Side-chain changes in a minibinder against holo-[acyl-carrier-protein] synthase

The target was holo-[acyl-carrier-protein] synthase from Candidatus Acetothermia bacterium.

Target sequence: MTQIGIDAVEVTRMKEVCSRRGDRFLYRVFTHAEVDYAFRARGDRRFERLAGRFALKEALIKAWGRGIPFSEIEVENDPAGRPVVRCRRVRGRITASLTHTRRLAVGCVLLETEVTSSPPCRSG

Starting minibinder sequence: GKFFDVEFPDPSTAEEEELFRGLPEDVRLAVRAALRLARILKRRGLGPLTFDVKLPRDDTLVRIRVR

Backbone model:
Amino acid sequence: MTQIGIDAVEVTRMKEVCSRRGDRFLYRVFTHAEVDYAFRARGDRRFERLAGRFALKEALIKAWGRGIPFSEIEVENDPAGRPVVRCRRVRGRITASLTHTRRLAVGCVLLETEVTSSPPCRSG
Amino acid sequence: GKFFDVEFPDPSTAEEEELFRGLPEDVRLAVRAALRLARILKRRGLGPLTFDVKLPRDDTLVRIRVR
Repeated sequence: MTQIGIDAVEVTRMKEVCSRRGDRFLYRVFTHAEVDYAFRARGDRRFERLAGRFALKEALIKAWGRGIPFSEIEVENDPAGRPVVRCRRVRGRITASLTHTRRLAVGCVLLETEVTSSPPCRSG
Repeated sequence: GKFFDVEFPDPSTAEEEELFRGLPEDVRLAVRAALRLARILKRRGLGPLTFDVKLPRDDTLVRIRVR
């Protein structure tokens, strides 16, 4: 089964929300590792990084079709700098794509779930 | 709001840059993200894909259809 999600997030809106709502918003939405990654950057690049992660989380939620607490989704970067999206609640292969400018981040997720057919409980 | 319906017959063509010309920057960004993923999926033998995204400012809907 293949499902797709895509979301677009403005960098300026991310900066505004973070400024207005502070750490409570940050840690409700982002993992500690994500905040740490973002804040290694300087200036507005911090909010570019956060906007990208938020767009990918929204894209995964859309592909999954069910609510997921944002803090249960973690976005990392592989050694090549490509996004990797992980979520324990979601079983399947998650493929991510992120494209951005200084003003806008667009995250896209493909979710490939197995059609699971467990044997019936007949061994008893 | 505005509606953009962008259809691509094959994301591997060399003419992709011409297809983007004339599109607003935010629409191009969405199309580029979708095409990058479509190239990966094509290598895996998956079928055609449709991506729908609502852009944040203008209530603009972008439909991206990749063959």

Every structure and every shift in binding described here came from a computational model, and none was measured.

The first mutant, L29→Q, took the starting design as its template. L29, in the binder's second helix, lay against target residues T99, H100, T101, L104 and V106. Predicted affinity stayed about the same, and the change was not kept. The glutamine touched T101 and made a backbone hydrogen bond with T99, while binder residues A33 and R36 also gained contact with that threonine. These additions may have offset the loss of the leucine's hydrophobic packing.

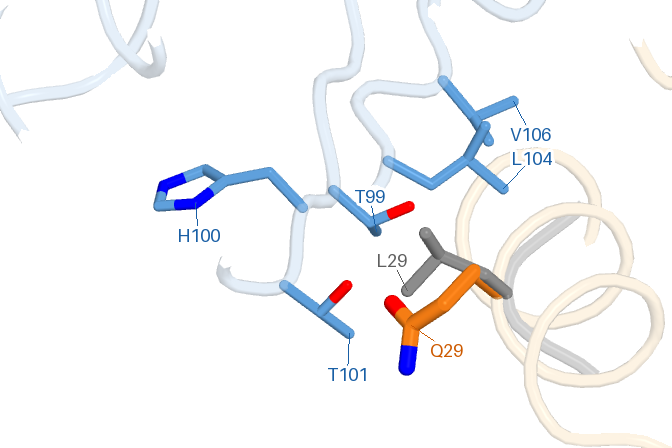
L29→Q beside target T99, H100, T101, L104 and V106, with the old side chain gray, the new one orange and the target's residues blue. The close-ups each come from a single predicted structure, whose polar contacts are dashed; a bond that most other predictions lack is treated as absent in the text.

The mutant E25→V + L37→F + L55→R + R57→P altered the second helix, the second strand and a loop. E25 and R57 had formed salt bridges with target R103 and E10, respectively, L37 had rested on target T95, S97, C108, V109 and L110, and L55 had grazed target A8. Swapped into the template, these changes impaired predicted binding and were dropped. The model could not place the mutant reliably. Removing the charged partners of both bridges was a plausible cost, but no single change could be blamed.

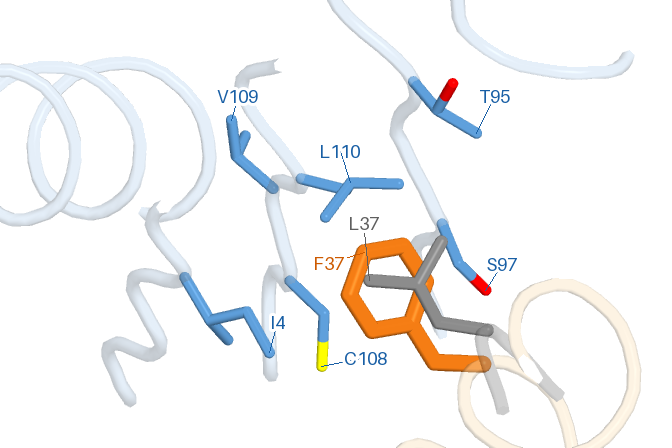
L37→F with target I4, T95, S97, C108, V109 and L110.

R32→Y replaced a second-helix arginine that leaned on target T99. The computed result was a probable wash, so the template kept its arginine. The tyrosine only brushed T99, which suggested that close contact from position 32 contributed little.

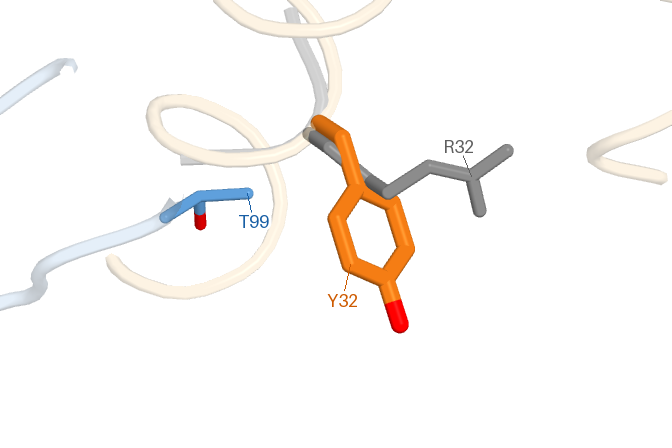
R32→Y next to target T99.

R44→K changed a second-helix residue that formed a salt bridge with target E112, hydrogen-bonded to target T95 and lay against target R93 despite their shared positive charge. Predicted affinity went down, and R44 stayed. No dependable bound structure emerged. Lysine retains the charge but lacks arginine's broad guanidinium group, so in this template it may have been unable to serve both polar partners.

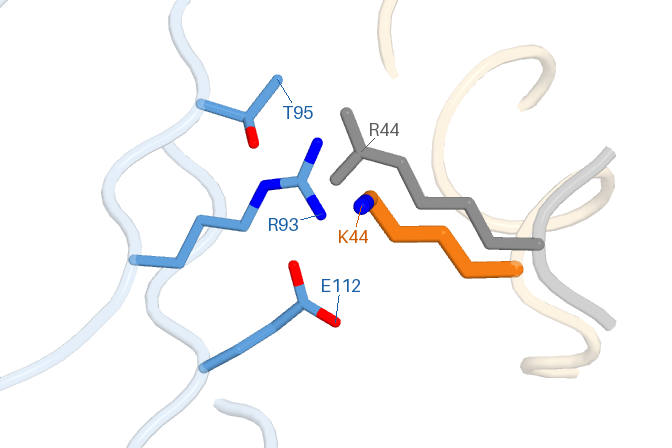
R44→K laid onto the earlier design's pose, with target R93, T95 and E112.

L29→K put a charge in place of the leucine that covered target T99, H100, T101, L104 and V106. In the template, this change weakened modelled binding and was discarded. The mutant's position on the target was uncertain. Since neutral glutamine had been tolerated, the likely difficulty was the cost of partly burying a charge near the target's L104 and V106.

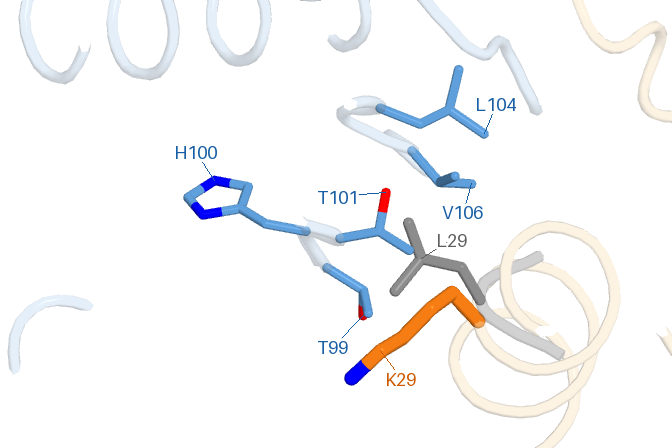
L29→K among target T99, H100, T101, L104 and V106.

R67→Q changed the binder's C-terminal residue, which had no lasting contact with the target. The model indicated a probable improvement, and this mutant became the template. The glutamine made no lasting contact either, so the contacts did not explain the gain.

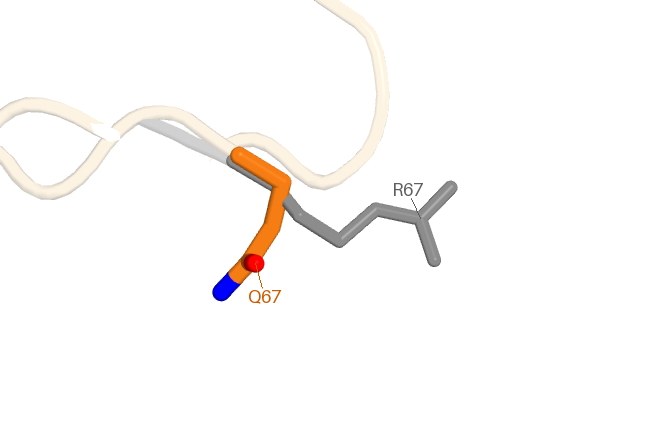
R67→Q, with no target residue near enough to be drawn.

L37→W + R44→Y + L49→Y + F51→V involved both helix and strand. In the helix, L37 had touched target T95, C108, V109 and L110, and R44 had engaged target R93, T95 and E112. In the strand, L49 and F51 had both met target I4, with F51 also reaching C108. Predicted affinity fell sharply, and the set was rejected. The complex could not be modelled with confidence. Three new aromatic groups, a lost phenyl ring and a lost charge may together have spoiled the fit, though their effects could not be separated.

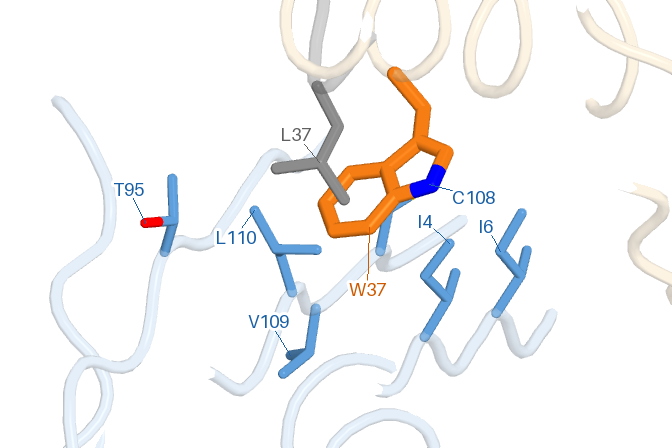
L37→W with target I4, I6, T95, C108, V109 and L110.

L29→Y + R32→Q + L37→K + I40→H ran along the second helix. L29 had contacted target T99, H100, T101 and L104, R32 had touched target T99, and L37 and I40 had shared target T95, with L37 extending to C108, V109 and L110. Introduced together, the changes severely impaired predicted binding and were not kept. No trustworthy arrangement of the two proteins was found. Exchanging three aliphatic side chains for more polar ones probably disrupted the helix's hydrophobic face.

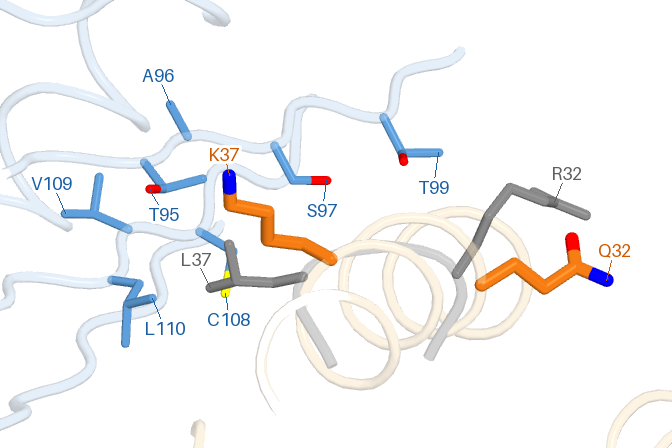
L37→K + R32→Q laid onto the earlier design's pose, with target T95, A96, S97, T99, C108, V109 and L110.

P56→A replaced a loop proline that nestled against target A8, E10 and L104. The prediction was a large impairment, and P56 was retained. The model gave no reliable placement for the mutant. Proline's ring both supplies a packing surface and restricts the backbone, so alanine may have offered less contact while also loosening the loop.

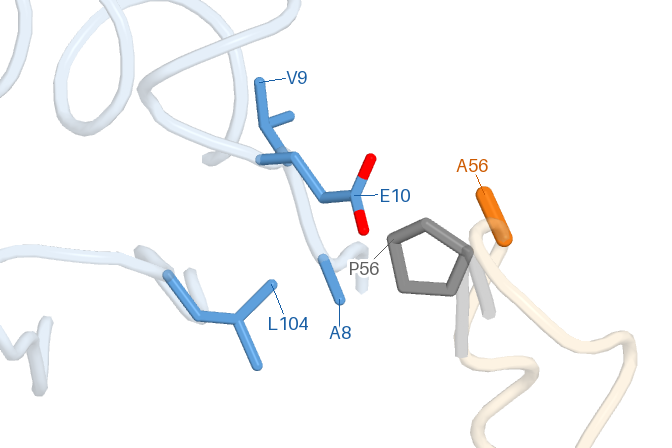
P56→A laid onto the earlier design's pose, with target A8, V9, E10 and L104.

E25→N exchanged the helix glutamate that paired with target R103 for a shorter, neutral amide. Predicted affinity dropped, so the template was unchanged. Although the new contacts could not be established, asparagine cannot form a salt bridge, and the result suggested that a negative charge facing R103 was useful.

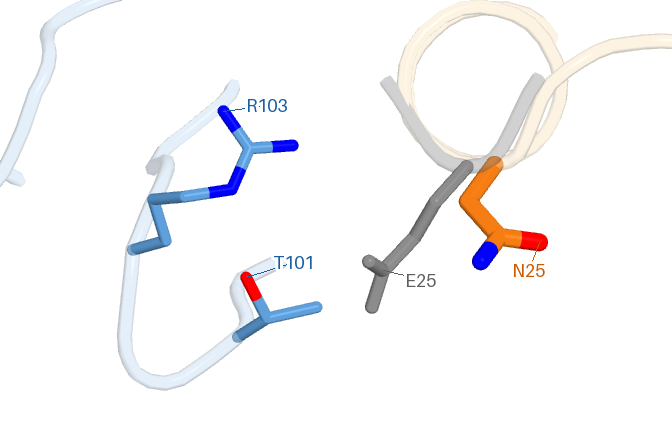
E25→N near target T101 and R103.

L37→M placed a flexible, unbranched side chain where leucine had met target T95, C108, V109 and L110. Swapped into the template, it did not appreciably alter predicted binding, and leucine stayed. The methionine kept the last three of those contacts and traded T95 for target I4 and A96. Nearby, binder R44 gained packing with target T95 and binder L46 with target E112, while binder F51 exchanged target C108 for I6 and binder A33 lost its backbone hydrogen bond to target S97. The gains and losses apparently cancelled.

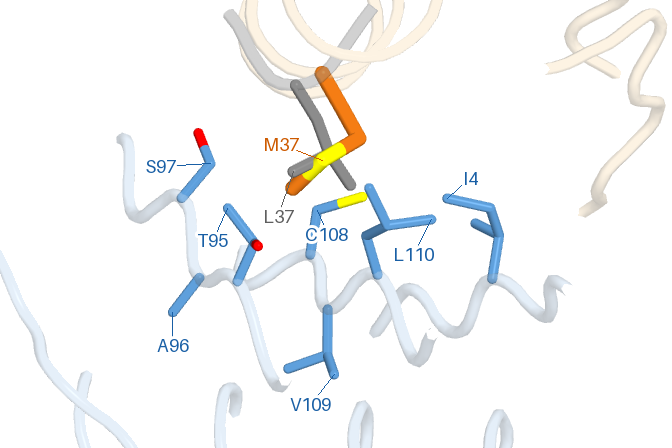
L37→M with target I4, T95, A96, S97, C108, V109 and L110.

E17→D + L46→P + V53→I + P56→K changed three loop residues and the strand residue V53. E17 had no persistent target contact, L46 had skimmed target T2 and E112, V53 had sat against target I6 and D7, and P56 against target A8, E10 and L104. Predicted affinity went down steeply, and none of the changes was kept. The bound geometry remained unresolved. Losing P56 was a reasonable suspect, given the alanine result, but the other changes could also have contributed.

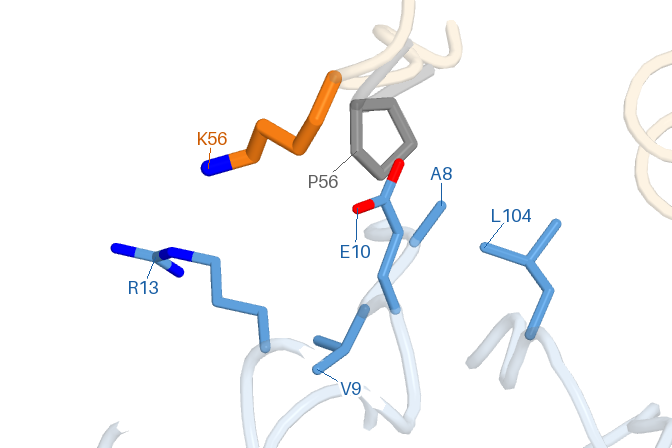
P56→K with target A8, V9, E10, R13 and L104.

A33→Y introduced an aromatic ring at a helix position where alanine touched target V106 and made a backbone hydrogen bond to target S97. The computed outcome was a large loss of binding, and A33 remained. The model could not settle on a complex. The backbone bond implied that the helix ran very close to the target's strands here, probably leaving no room for tyrosine.

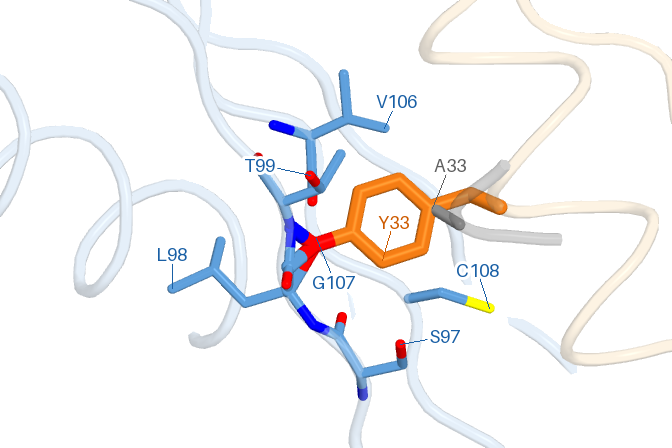
A33→Y with target S97, L98, T99, V106, G107 and C108.

L29→H substituted a polar ring for the leucine lying on target T99, H100, T101 and L104. Predicted affinity fell far below the template's, and the change was set aside. There was no reliable structure to inspect. Polarity alone seemed an insufficient reason, since glutamine had been accepted, but a rigid imidazole may have been less able to adapt to this surface than a flexible amide side chain.

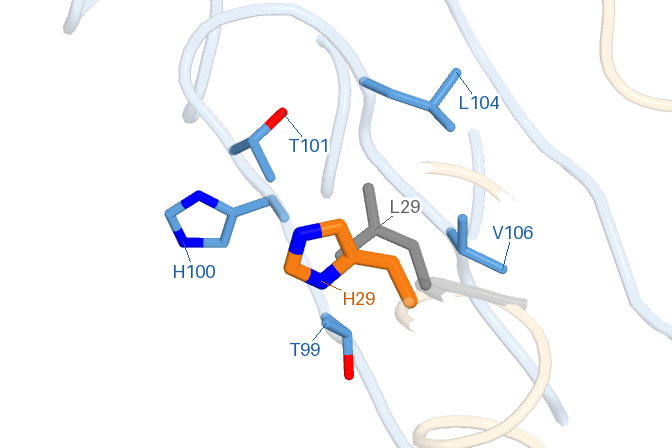
L29→H beside target T99, H100, T101, L104 and V106.

A33→Q put a longer, flexible side chain in place of the alanine next to target S97 and V106. In the template, it greatly weakened modelled binding and was dropped. Its contacts could not be assigned with confidence. With two chemically different replacements faring so poorly, size was the simplest explanation at position 33.

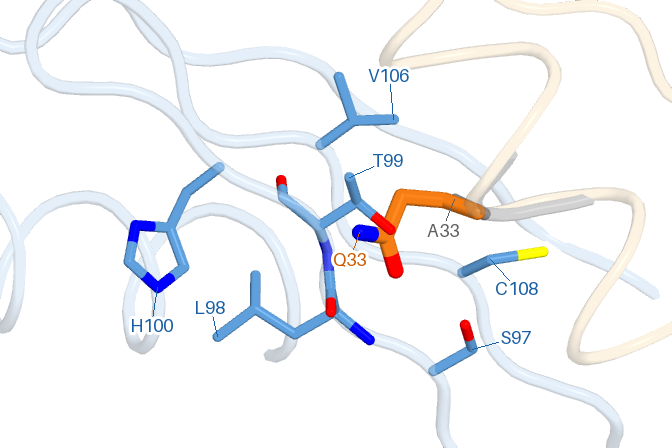
A33→Q laid onto the earlier design's pose, with target S97, L98, T99, H100, V106 and C108.

L41→A shortened a second-helix side chain that pressed against target L110. The prediction was a large improvement, and this mutant, still carrying Q67, became the template. The alanine hardly reached L110, but contacts appeared toward the other end of the helix. Binder D26 formed a salt bridge with target R103 and touched target L104, and binder L29 gained a backbone hydrogen bond to target T99. Removing bulk may have let the whole helix seat more favorably, at the price of one local contact.

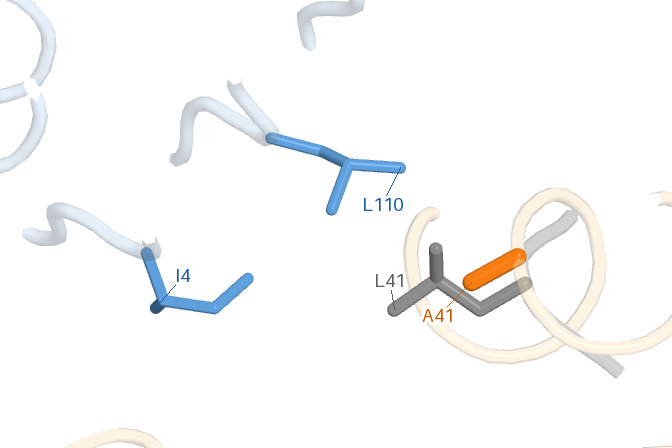
L41→A with target I4 and L110.

E17→T + R36→K + L37→V + R57→K combined two loop changes with two in the helix. E17 had no regular partner on the target, R36 had hydrogen-bonded to the backbone of target L98, and L37 had covered target T95, A96, S97, C108, V109 and L110. In this template, R57 sat near the like charge of target R103. Predicted affinity went up, and all four changes entered the template.

K36 preserved the bond to L98 and added packing against target S97 and T99, while V37 made a smaller footprint on target C108 and L110. K57 lightly touched target E10 and was no longer close to R103, and T17 still lacked a steady partner. Binder A30 and L46 gained contact with target V106 and T2, respectively, and binder R44 lost its packing against target T95. Better helix seating or reduced charge repulsion could have helped, but no change was tested alone.

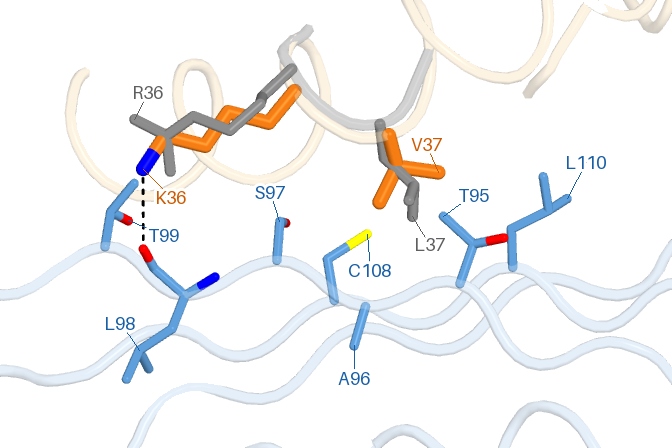
L37→V + R36→K with target T95, A96, S97, L98, T99, C108 and L110.

R44→K was then made in this template, where the arginine still lay against target R93, hydrogen-bonded to T95 and paired with E112. The swap left predicted binding essentially unaltered and was not adopted. Lysine kept the E112 salt bridge and remained near the charge of R93, but lost the T95 bond and the packing against R93. Because the same change had been harmful earlier, contacts gained in the meantime may have made the interface less dependent on arginine here.

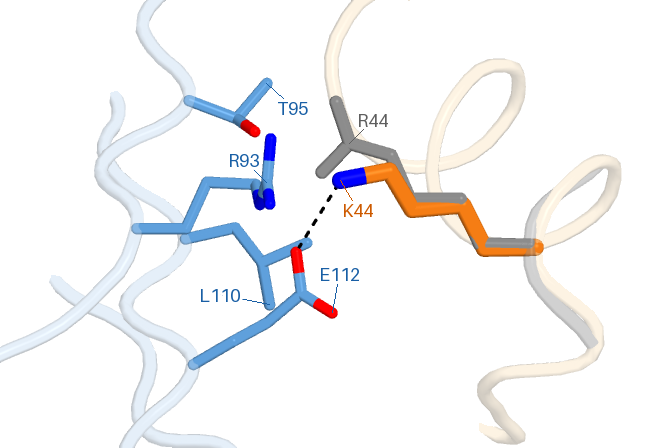
R44→K with target R93, T95, L110 and E112.

The best design overall carried E17→T + R36→K + L37→V + L41→A + R57→K + R67→Q. Its predicted binding was far better than that of the starting design, and its interface was modelled with confidence.

Final sequence: GKFFDVEFPDPSTAEETELFRGLPEDVRLAVRAALKVARIAKRRGLGPLTFDVKLPKDDTLVRIRVQ

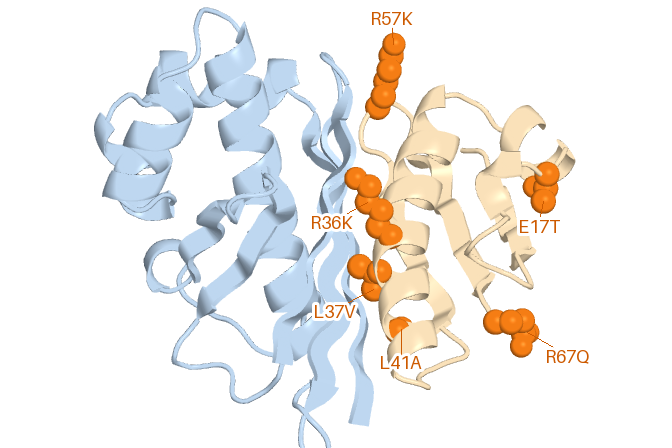
The whole final complex, with the target pale blue, the binder pale orange and the side chains that differ from the start as orange spheres.

Against this target, the predictions favored a helix lying close along the target's strands, with small side chains at key points. Alanine was strongly preferred to tyrosine or glutamine at binder position 33, facing target S97 and V106, and to leucine at position 41, near target L110. Position 37 accepted leucine, methionine or valine over target C108 and L110, whereas aromatic residues and lysine appeared there only in unfavorable combinations. Position 29 suited leucine and tolerated glutamine, but lysine and especially histidine were residues to avoid.

Around that core, the predictions favored acidic binder residues at 25 and 26 facing target R103, a long hydrogen-bond donor at 36 reaching the backbone of target L98, and a positive charge at 44 facing target E112, with arginine the safer choice. Hydrophobic binder residues L49, F51 and V53 covered the target strand around I4 and I6, although none was varied alone. In the loop that followed, against target A8, E10 and L104, the predictions strongly favored keeping the binder's proline at 56.